# Side-chain swaps in a nanobody against a copper-binding protein

The starting design was a 117-residue nanobody (VHH) directed at a plastocyanin/azurin family copper-binding protein from Aliamphritea, possibly just one domain of it. Every structure here, and every gain, loss or lack of change, was estimated by computation and never measured.

Target sequence: MPGKTELSKQVVNNQLPDISRRNWLFRVMQLGGALALPVPLVSLAAQQYKVSIQSFAFVPAQLKVAPGDQITWFNEDIVPHTATAKDHSWDTGIIEPGQQVTVQIPAGAGAEYYCLYHPMMLGSIS

Starting nanobody: QVQLAESGGGLVQPGGSLRLSCSASGGFSRITLMGWYRQAPGKQRELVASINFIVDDYTNYADSVKGRFTISRDNVEKRVYLEMNNLKPEDTAVYYCNARASGVSYWGQGTQVTVSS

Backbone model:
């Protein structure tokens, strides 16, 4: 839910610097009593994150996500892996070499996960 | 299709024991995880115990059952068991077997466990 204009300078205030476009709109709308338009365009689509599986490790091993976000695991090893919550609340299933799997993280999901093939491969989400 | 059949539920007095069994049939070379969930009237279904079906000795338990319940599996027969000891009235629920295969959950029909005097 980014959207700040540290934002590639494209939209100061939502859409541009263009954000100035919105300022133009306010100026034009001063006809009868300014309307205070709330403009927190906090775009709250689910975010998508990536975790690489390489050398028997999750990279990054720790990832901060919100409920409803999606995580895609890419298996860059030559053996199969899984990412499986220790509390069994979610699981990717088998990710064959070179494949990827995306999971939407449920609310209340367990914070720690591991590979069912290699239980010492640990990751966490928060 | 993966089909799961539970057995072993019933009525038992507090402090008693039961053993649940779940067998899986169908194309099961891809089962990676099995477990038991339960749902009491008016409550959400909750995990009770799960077991890694790829390597031995990796289990997980809900805090409320640790030390009283033990999950185990039979690699040859594609079965999972739940040994329930020192049963309490709050363990009363329908118990469901679950299997994960290829990222999909499959569920049994449930077996009733009732702990009552």
């Amino acid at each position: 839910m980014p959207g700040k204009t540290e934002l590639s300078k494209q939209v100061v205030n939502n859409q541009l610097p263009d954000i100035s476009r919105r300022n133009w709109l306010f100026r034009v709308m001063q006809l009868g009593g300014a309307l205070a338009l709330p403009v927190p365009l906090v775009s709250l689509a689910a975010q998508q994150y990536k975790v690489s599986i390489q050398s028997f490790a999750f990279v990054p091993a720790q990832l901060k996500v919100a409920p409803g976000d999606q995580i895609t695991w890419f298996n860059e090893d030559i053996v199969p892996h899984t990412a499986t919550a220790k509390d069994h609340s979610w699981d990717t299933g088998i990710i064959e070499p070179g494949q990827q799997v995306t999971v939407q993280i449920p609310a209340g999901a367990g914070a720690e996960y591991y590979c069912l093939y290699h239980p010492m491969m640990l990751g966490s989400i928060s | 299709q993966v089909q799961l059949a539970e057995s072993g539920g019933g009525l038992v007095q507090p402090g008693g024991s039961l053993r649940l069994s779940c067998s899986a049939s169908g194309g099961f070379s891809r089962i990676t995880l099995m477990g038991w969930y339960r749902q009491a009237p008016g409550k959400q279904r909750e995990l009770v115990a799960s077991i890694n079906f790829i390597v031995d000795d990796y289990t997980n338990y809900a805090d409320s059952v640790k030390g009283r319940f033990t999950i185990s599996r039979d690699n040859v027969e594609k079965r999972v068991y739940l040994e329930m000891n020192n049963l309490k009235p709050e363990d009363t629920a329908v118990y469901y077997c679950n299997a994960r295969a290829s990222g999909v959950s499959y569920w049994g029909q449930g077996t009733q466990v009732t702990v009552s005097s």

Numbering runs sequentially along each chain and follows no antibody scheme.

The nanobody sat mainly on target loops. In CDR1, T32 lay against target I94, and L33 against target H88 and L116. In CDR2, S50 touched target H88, N52 and I54 met target L116, I54 also reached target Y117, and Y58 rested on target P119. R100 in CDR3 formed a salt bridge with target D91. Framework residues Y37, L47 and N60 met the target's K86–H88 stretch.

Each variant was made from, and compared with, the best design so far, called the parent sequence.

## 1. N52M and Y58R

Binder N52 had touched target L116 and hydrogen-bonded to its backbone, while Y58 had rested on target P119. Predicted affinity decreased, and the starting design remained the parent sequence. The variant could not be placed with confidence. Methionine cannot reproduce an amide's hydrogen bonding, and arginine replaces a ring with a flexible, charged chain, so either swap might have been responsible.

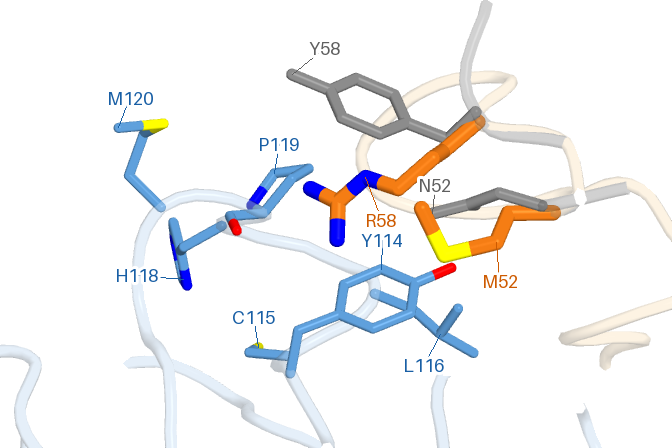
N52M and Y58R laid onto the earlier pose near target Y114, L116 and P119, with old side chains gray, new ones orange and target residues blue. Throughout, dashed lines are the polar contacts of just the one model drawn; the description keeps to bonds found in a majority of the models.

## 2. T32Y and F53M

In CDR1, T32 had touched target I94; in CDR2, F53 had made no lasting target contact. The pair brought a predicted gain and became the parent sequence.

Y32 hydrogen-bonded to target D91 and lay across D91, G93, I94 and L116, while M53 made no lasting contact either. Binder R30 now reached target I94, although L47 left target D87 and R100 lost a hydrogen bond to the D91 backbone. Tyrosine plausibly suited this mixed patch, offering a ring to the nonpolar residues and a hydroxyl to the acid, but the two swaps were not tested separately.

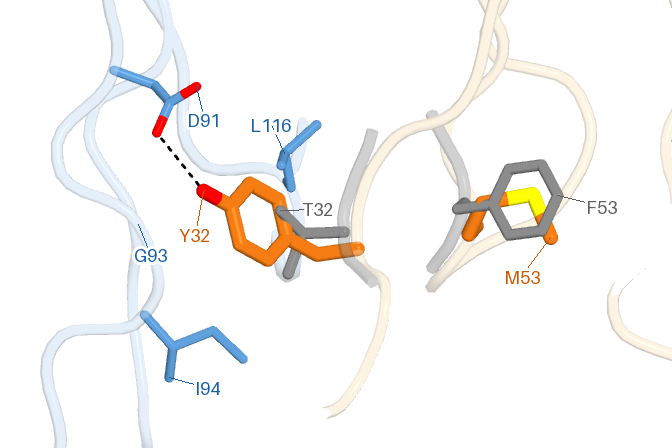
T32Y and F53M, with target D91, G93, I94 and L116.

## 3. Y32S

Binder Y32 had spanned target D91, G93, I94 and L116, with a hydrogen bond to D91. By the model, the serine variant was far less likely to bind, and it was dropped. No reliable pose emerged. Serine keeps a hydroxyl but lacks tyrosine's reach and flat surface, suggesting that a hydroxyl alone was insufficient here.

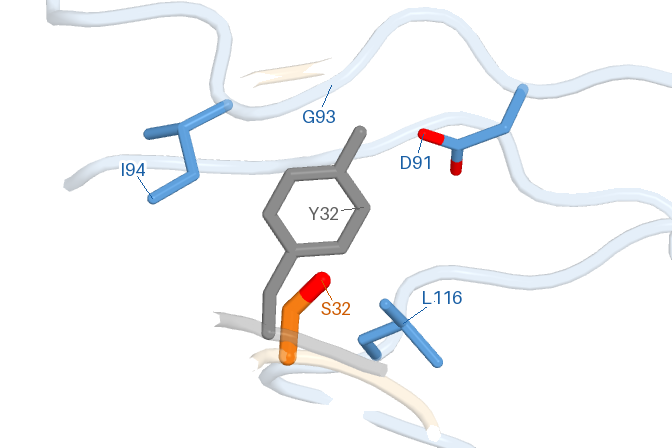
Y32S beside target D91, G93, I94 and L116.

## 4. Y58S

The ring of binder Y58 had lain against target P119. Serine produced a predicted loss, leaving the parent sequence unchanged. S58 hydrogen-bonded to target Y114, and binder N60 moved its backbone hydrogen bond from target K86 to D87, which it also touched. The new bond apparently did not repay the surface lost with so small a side chain.

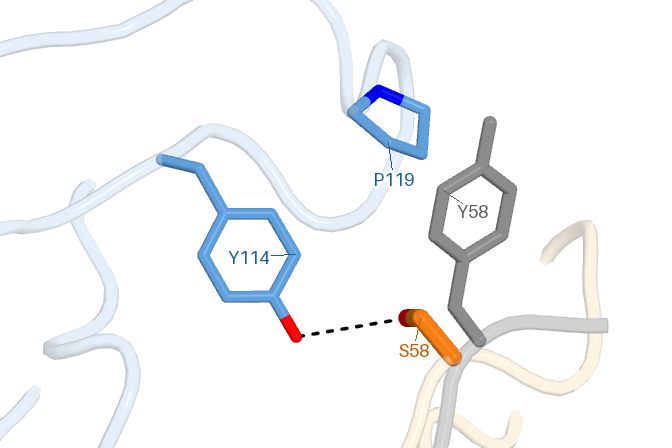
Y58S with target Y114 and P119.

## 5. Y32R and Y58S

Binder Y32 had covered the target patch around D91 and I94, and Y58 had touched target P119. Predicted affinity decreased sharply, and neither swap was kept. The model found no convincing placement. Since Y58S alone had cost less, the arginine probably added to the damage.

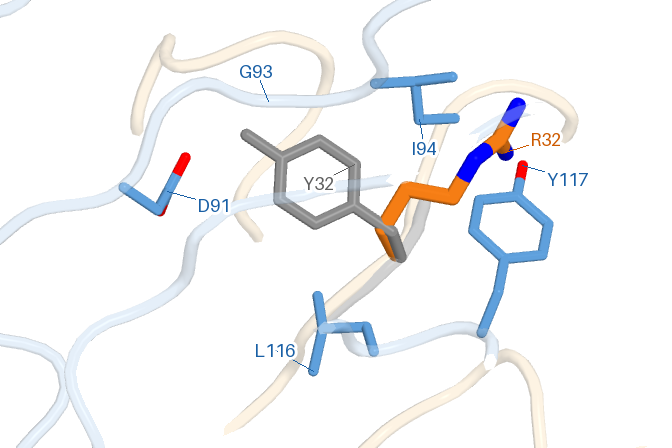
Y32R laid onto the earlier pose, near target D91, I94, L116 and Y117.

## 6. Y32W and L33T

These CDR1 neighbours had met different target residues, Y32 bonding to D91 and L33 leaning on H88. A large predicted loss followed, so the parent sequence stood. The binding geometry was unresolved. Tryptophan is bulkier than tyrosine and lacks its hydroxyl, while threonine is shorter and more polar than leucine; either could have spoiled the fit.

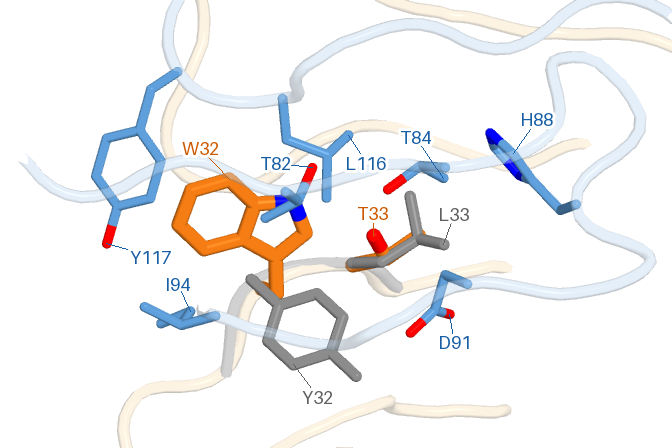
Y32W and L33T laid onto the earlier pose, near target H88, D91, I94 and L116.

## 7. Y32R and L33A

Again the swaps replaced the binder tyrosine at target D91 and the leucine at target H88. The model rated this variant much less likely to bind, and it was set aside. It had no dependable pose. Alanine would leave less surface against the histidine, but its effect could not be separated from the arginine's.

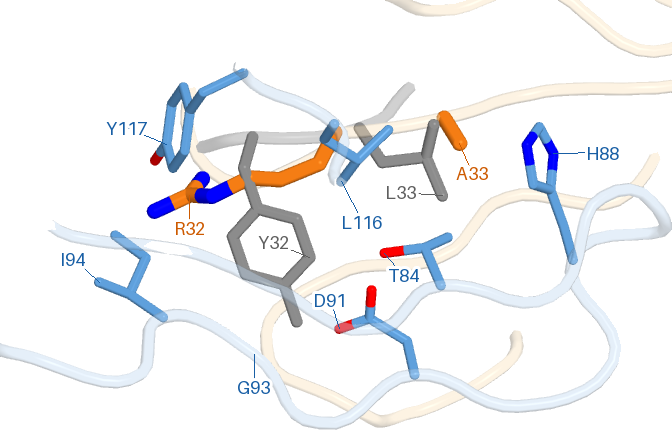
Y32R and L33A with target H88, D91, I94 and L116.

## 8. Y32R

Here only binder Y32 changed, the residue that had bonded to target D91 and covered G93, I94 and L116. Predicted affinity fell steeply, and tyrosine was retained. Once more the pose was uncertain. Arginine can in principle pair with aspartate, but probably substituted poorly for a ring on this partly nonpolar patch. This swap alone was enough for a loss of the kind seen in variants 5 and 7.

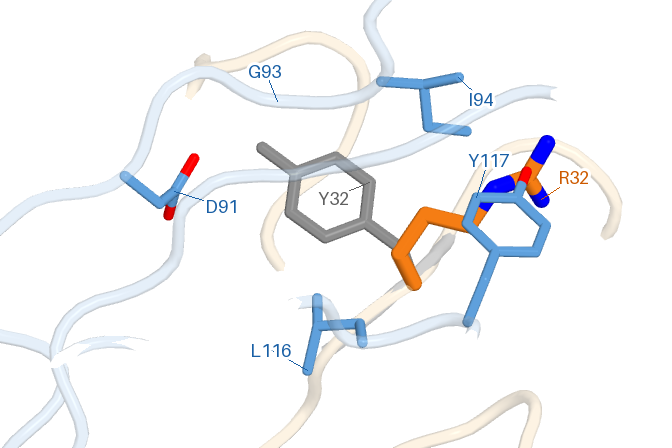
Y32R laid onto the earlier pose, beside target D91, G93, I94 and L116.

## 9. Y32W and L33W

Binder Y32 had sat on target D91, G93, I94 and L116, with L33 against target H88. The result was a large predicted loss, and the pair was discarded.

The nanobody adopted a different pose. W32 hydrogen-bonded to target Q54 and touched Q54 and E76; W33 bonded to the target E76 backbone and touched E76, P97 and G98. Adjacent tryptophans may have been too bulky for the original site, and their contacts elsewhere did not compensate.

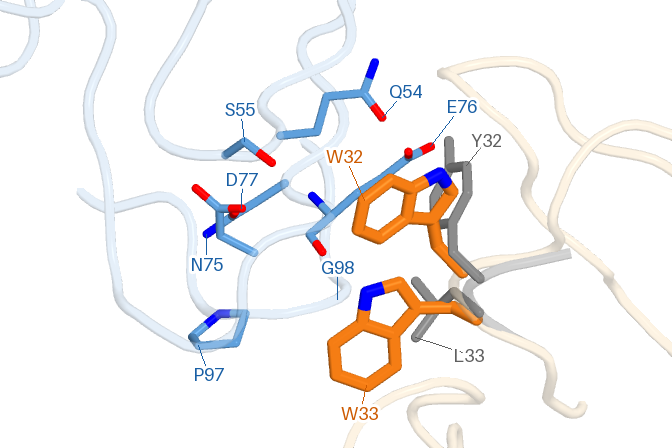
Y32W and L33W, with the old binder laid onto the new pose near target Q54, E76, P97 and G98.

## 10. L33Y and V55L

Binder L33 had touched target H88, and V55 in CDR2 had touched target P119. This variant was far less likely to bind, by the model, and was not carried forward. No pose could be trusted. Both swaps enlarged a side chain already in contact, so crowding at either position was a possible cause.

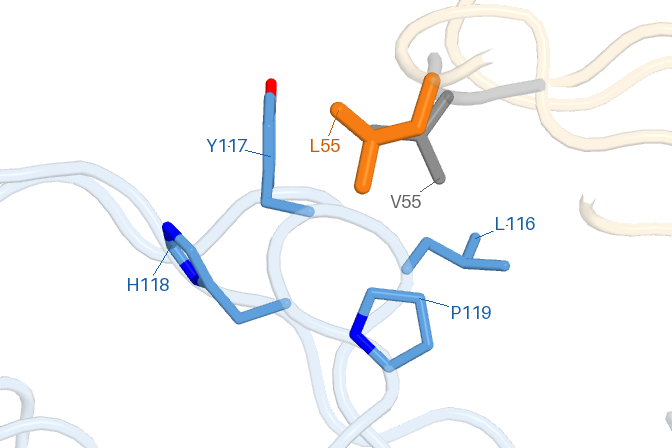
V55L beside target L116, Y117, H118 and P119.

## 11. I54W and Y58M

In CDR2, I54 had lain against target L116 and Y117, and Y58 against target P119. Predicted affinity decreased greatly, and the parent sequence was kept. The model did not settle on a placement. Both replacements were hydrophobic, which hinted that shape mattered as well as nonpolar character, though neither was tested alone.

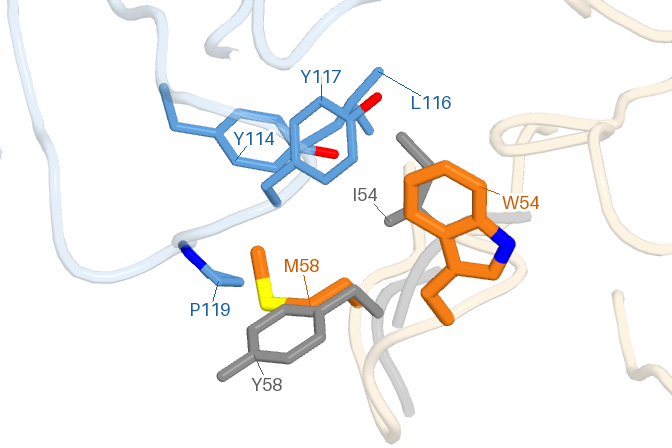
I54W and Y58M with target Y114, L116, Y117 and P119.

## 12. L33I and Y58F

Binder L33 had leaned on target H88, and Y58 on target P119. The swaps gave a large predicted loss and were rejected.

I33 touched target H88 and L116, and F58 still met P119. Binder N60 gained contact and a backbone hydrogen bond at target D87, and R100 bonded to the target H88 backbone. These contacts did not explain the loss, a reminder that conservative swaps can preserve contacts and still fare badly.

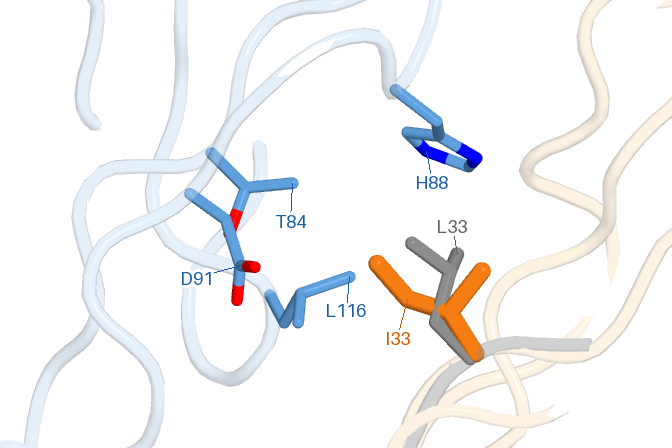
L33I, with the old binder laid onto the new pose near target T84, H88, D91 and L116.

## 13. S50D and I54S

Binder S50 had hydrogen-bonded to target H88, while I54 had covered target L116 and Y117. Binding became much less likely in the model, so both swaps were abandoned. No clear pose was obtained. Aspartate may have brought negative charge too near target D87 and D91, or serine may have given up needed hydrophobic surface.

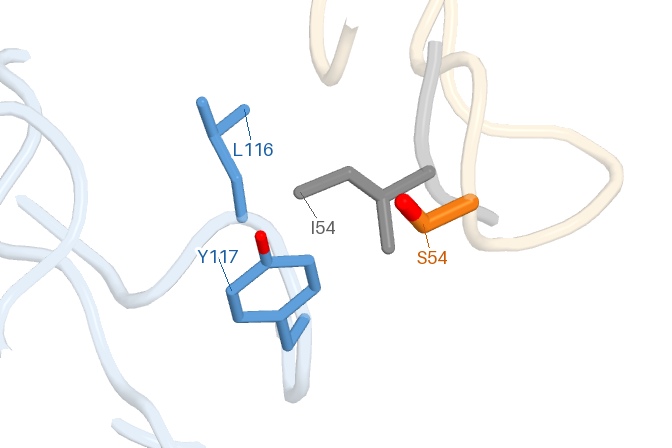
I54S beside target L116 and Y117.

## 14. Y58D

The swap replaced the binder ring that had rested on target P119. Predicted affinity increased, and this variant became the parent sequence, carrying T32Y and F53M along with Y58D.

D58 both hydrogen-bonded to target Y114 and lay against it. Binder V55 gained contact with target Y117, while I54 lost target L116. Serine had also bonded to Y114, yet with a predicted loss. The likely difference was that a carboxylate accepts a tyrosine's hydrogen bond more strongly, and that aspartate added close contact. A ring at position 58 was evidently dispensable.

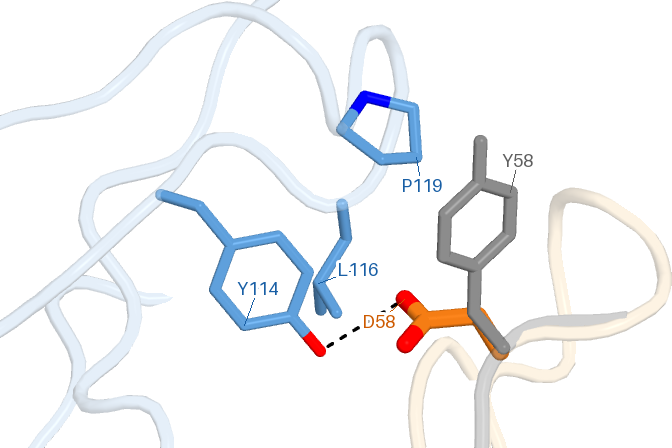
Y58D with target Y114, L116 and P119.

## 15. R100N

In the new parent sequence, R100 of CDR3 had formed a salt bridge with target D91, touched target H88 and hydrogen-bonded to its backbone. Asparagine caused a large predicted loss, so arginine stayed. N100 only grazed D91; binder I54 regained target L116, and V55 lost target Y117. The shorter, neutral side chain presumably lacked both the charge and the reach this site required.

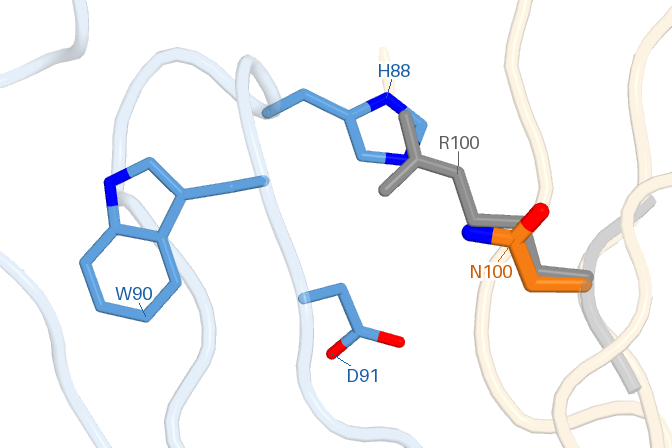
R100N with target H88, W90 and D91.

## 16. Y32R

Binder Y32, now accompanied by D58, had still bonded to target D91 and covered G93, I94 and L116. Predicted affinity dropped markedly, and the swap was not kept.

R32 touched target I94 and hydrogen-bonded to target Y117 without pairing with D91. Binder I54 regained target L116, but R30 lost target I94 and R100 lost its salt bridge. Arginine thus seemed both to cover the patch poorly and to disturb its neighbours.

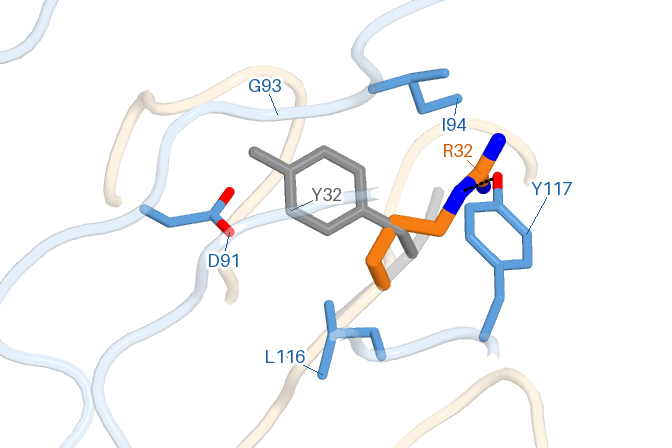
Y32R beside target D91, G93, I94, L116 and Y117.

## The resulting design

Variant 14, with T32Y, F53M and Y58D, was the best overall. Its predicted affinity was far above that of the starting design, although its modelled interface was only moderately confident.

Final nanobody: QVQLAESGGGLVQPGGSLRLSCSASGGFSRIYLMGWYRQAPGKQRELVASINMIVDDDTNYADSVKGRFTISRDNVEKRVYLEMNNLKPEDTAVYYCNARASGVSYWGQGTQVTVSS

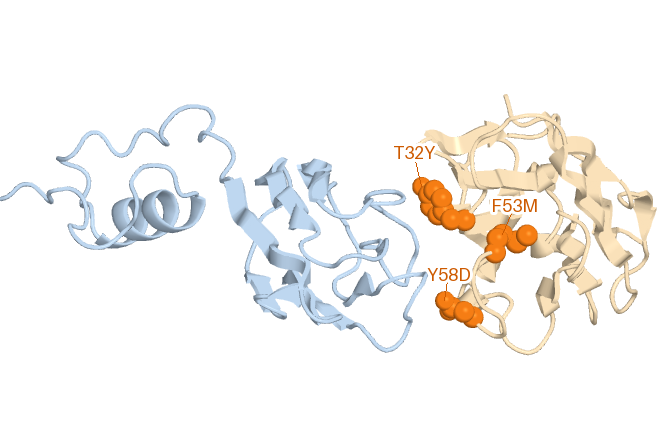
The whole final complex, with the target pale blue, the binder pale orange and side chains that differ from the start as orange spheres.

## What this target wants from a binder

The predictions favored tyrosine at binder position 32, bonding to target D91 while covering G93, I94 and L116. They favored a long, positive side chain at 100, where arginine paired with D91 and met H88. At 58 they favored aspartate, facing target Y114, over tyrosine or serine.

Around these, the best model kept medium-sized aliphatic residues: L33 on target H88 and L116, I54 on Y117, and V55 on Y117 and P119. Small polar residues supplied hydrogen bonds, S50 to target H88 and N52 and N60 to the backbones of L116 and K86, while R30 rested on I94. Evidence for these was weaker, since they were changed only in pairs or not at all. M53 had no demonstrated role.

The predictions argued against serine or arginine at 32, serine at 58 and asparagine at 100. Every paired swap that put tryptophan at the interface or replaced L33 also brought a large predicted loss. Overall, they favored side chains that matched a polar partner on the target while fitting closely against the surface around it.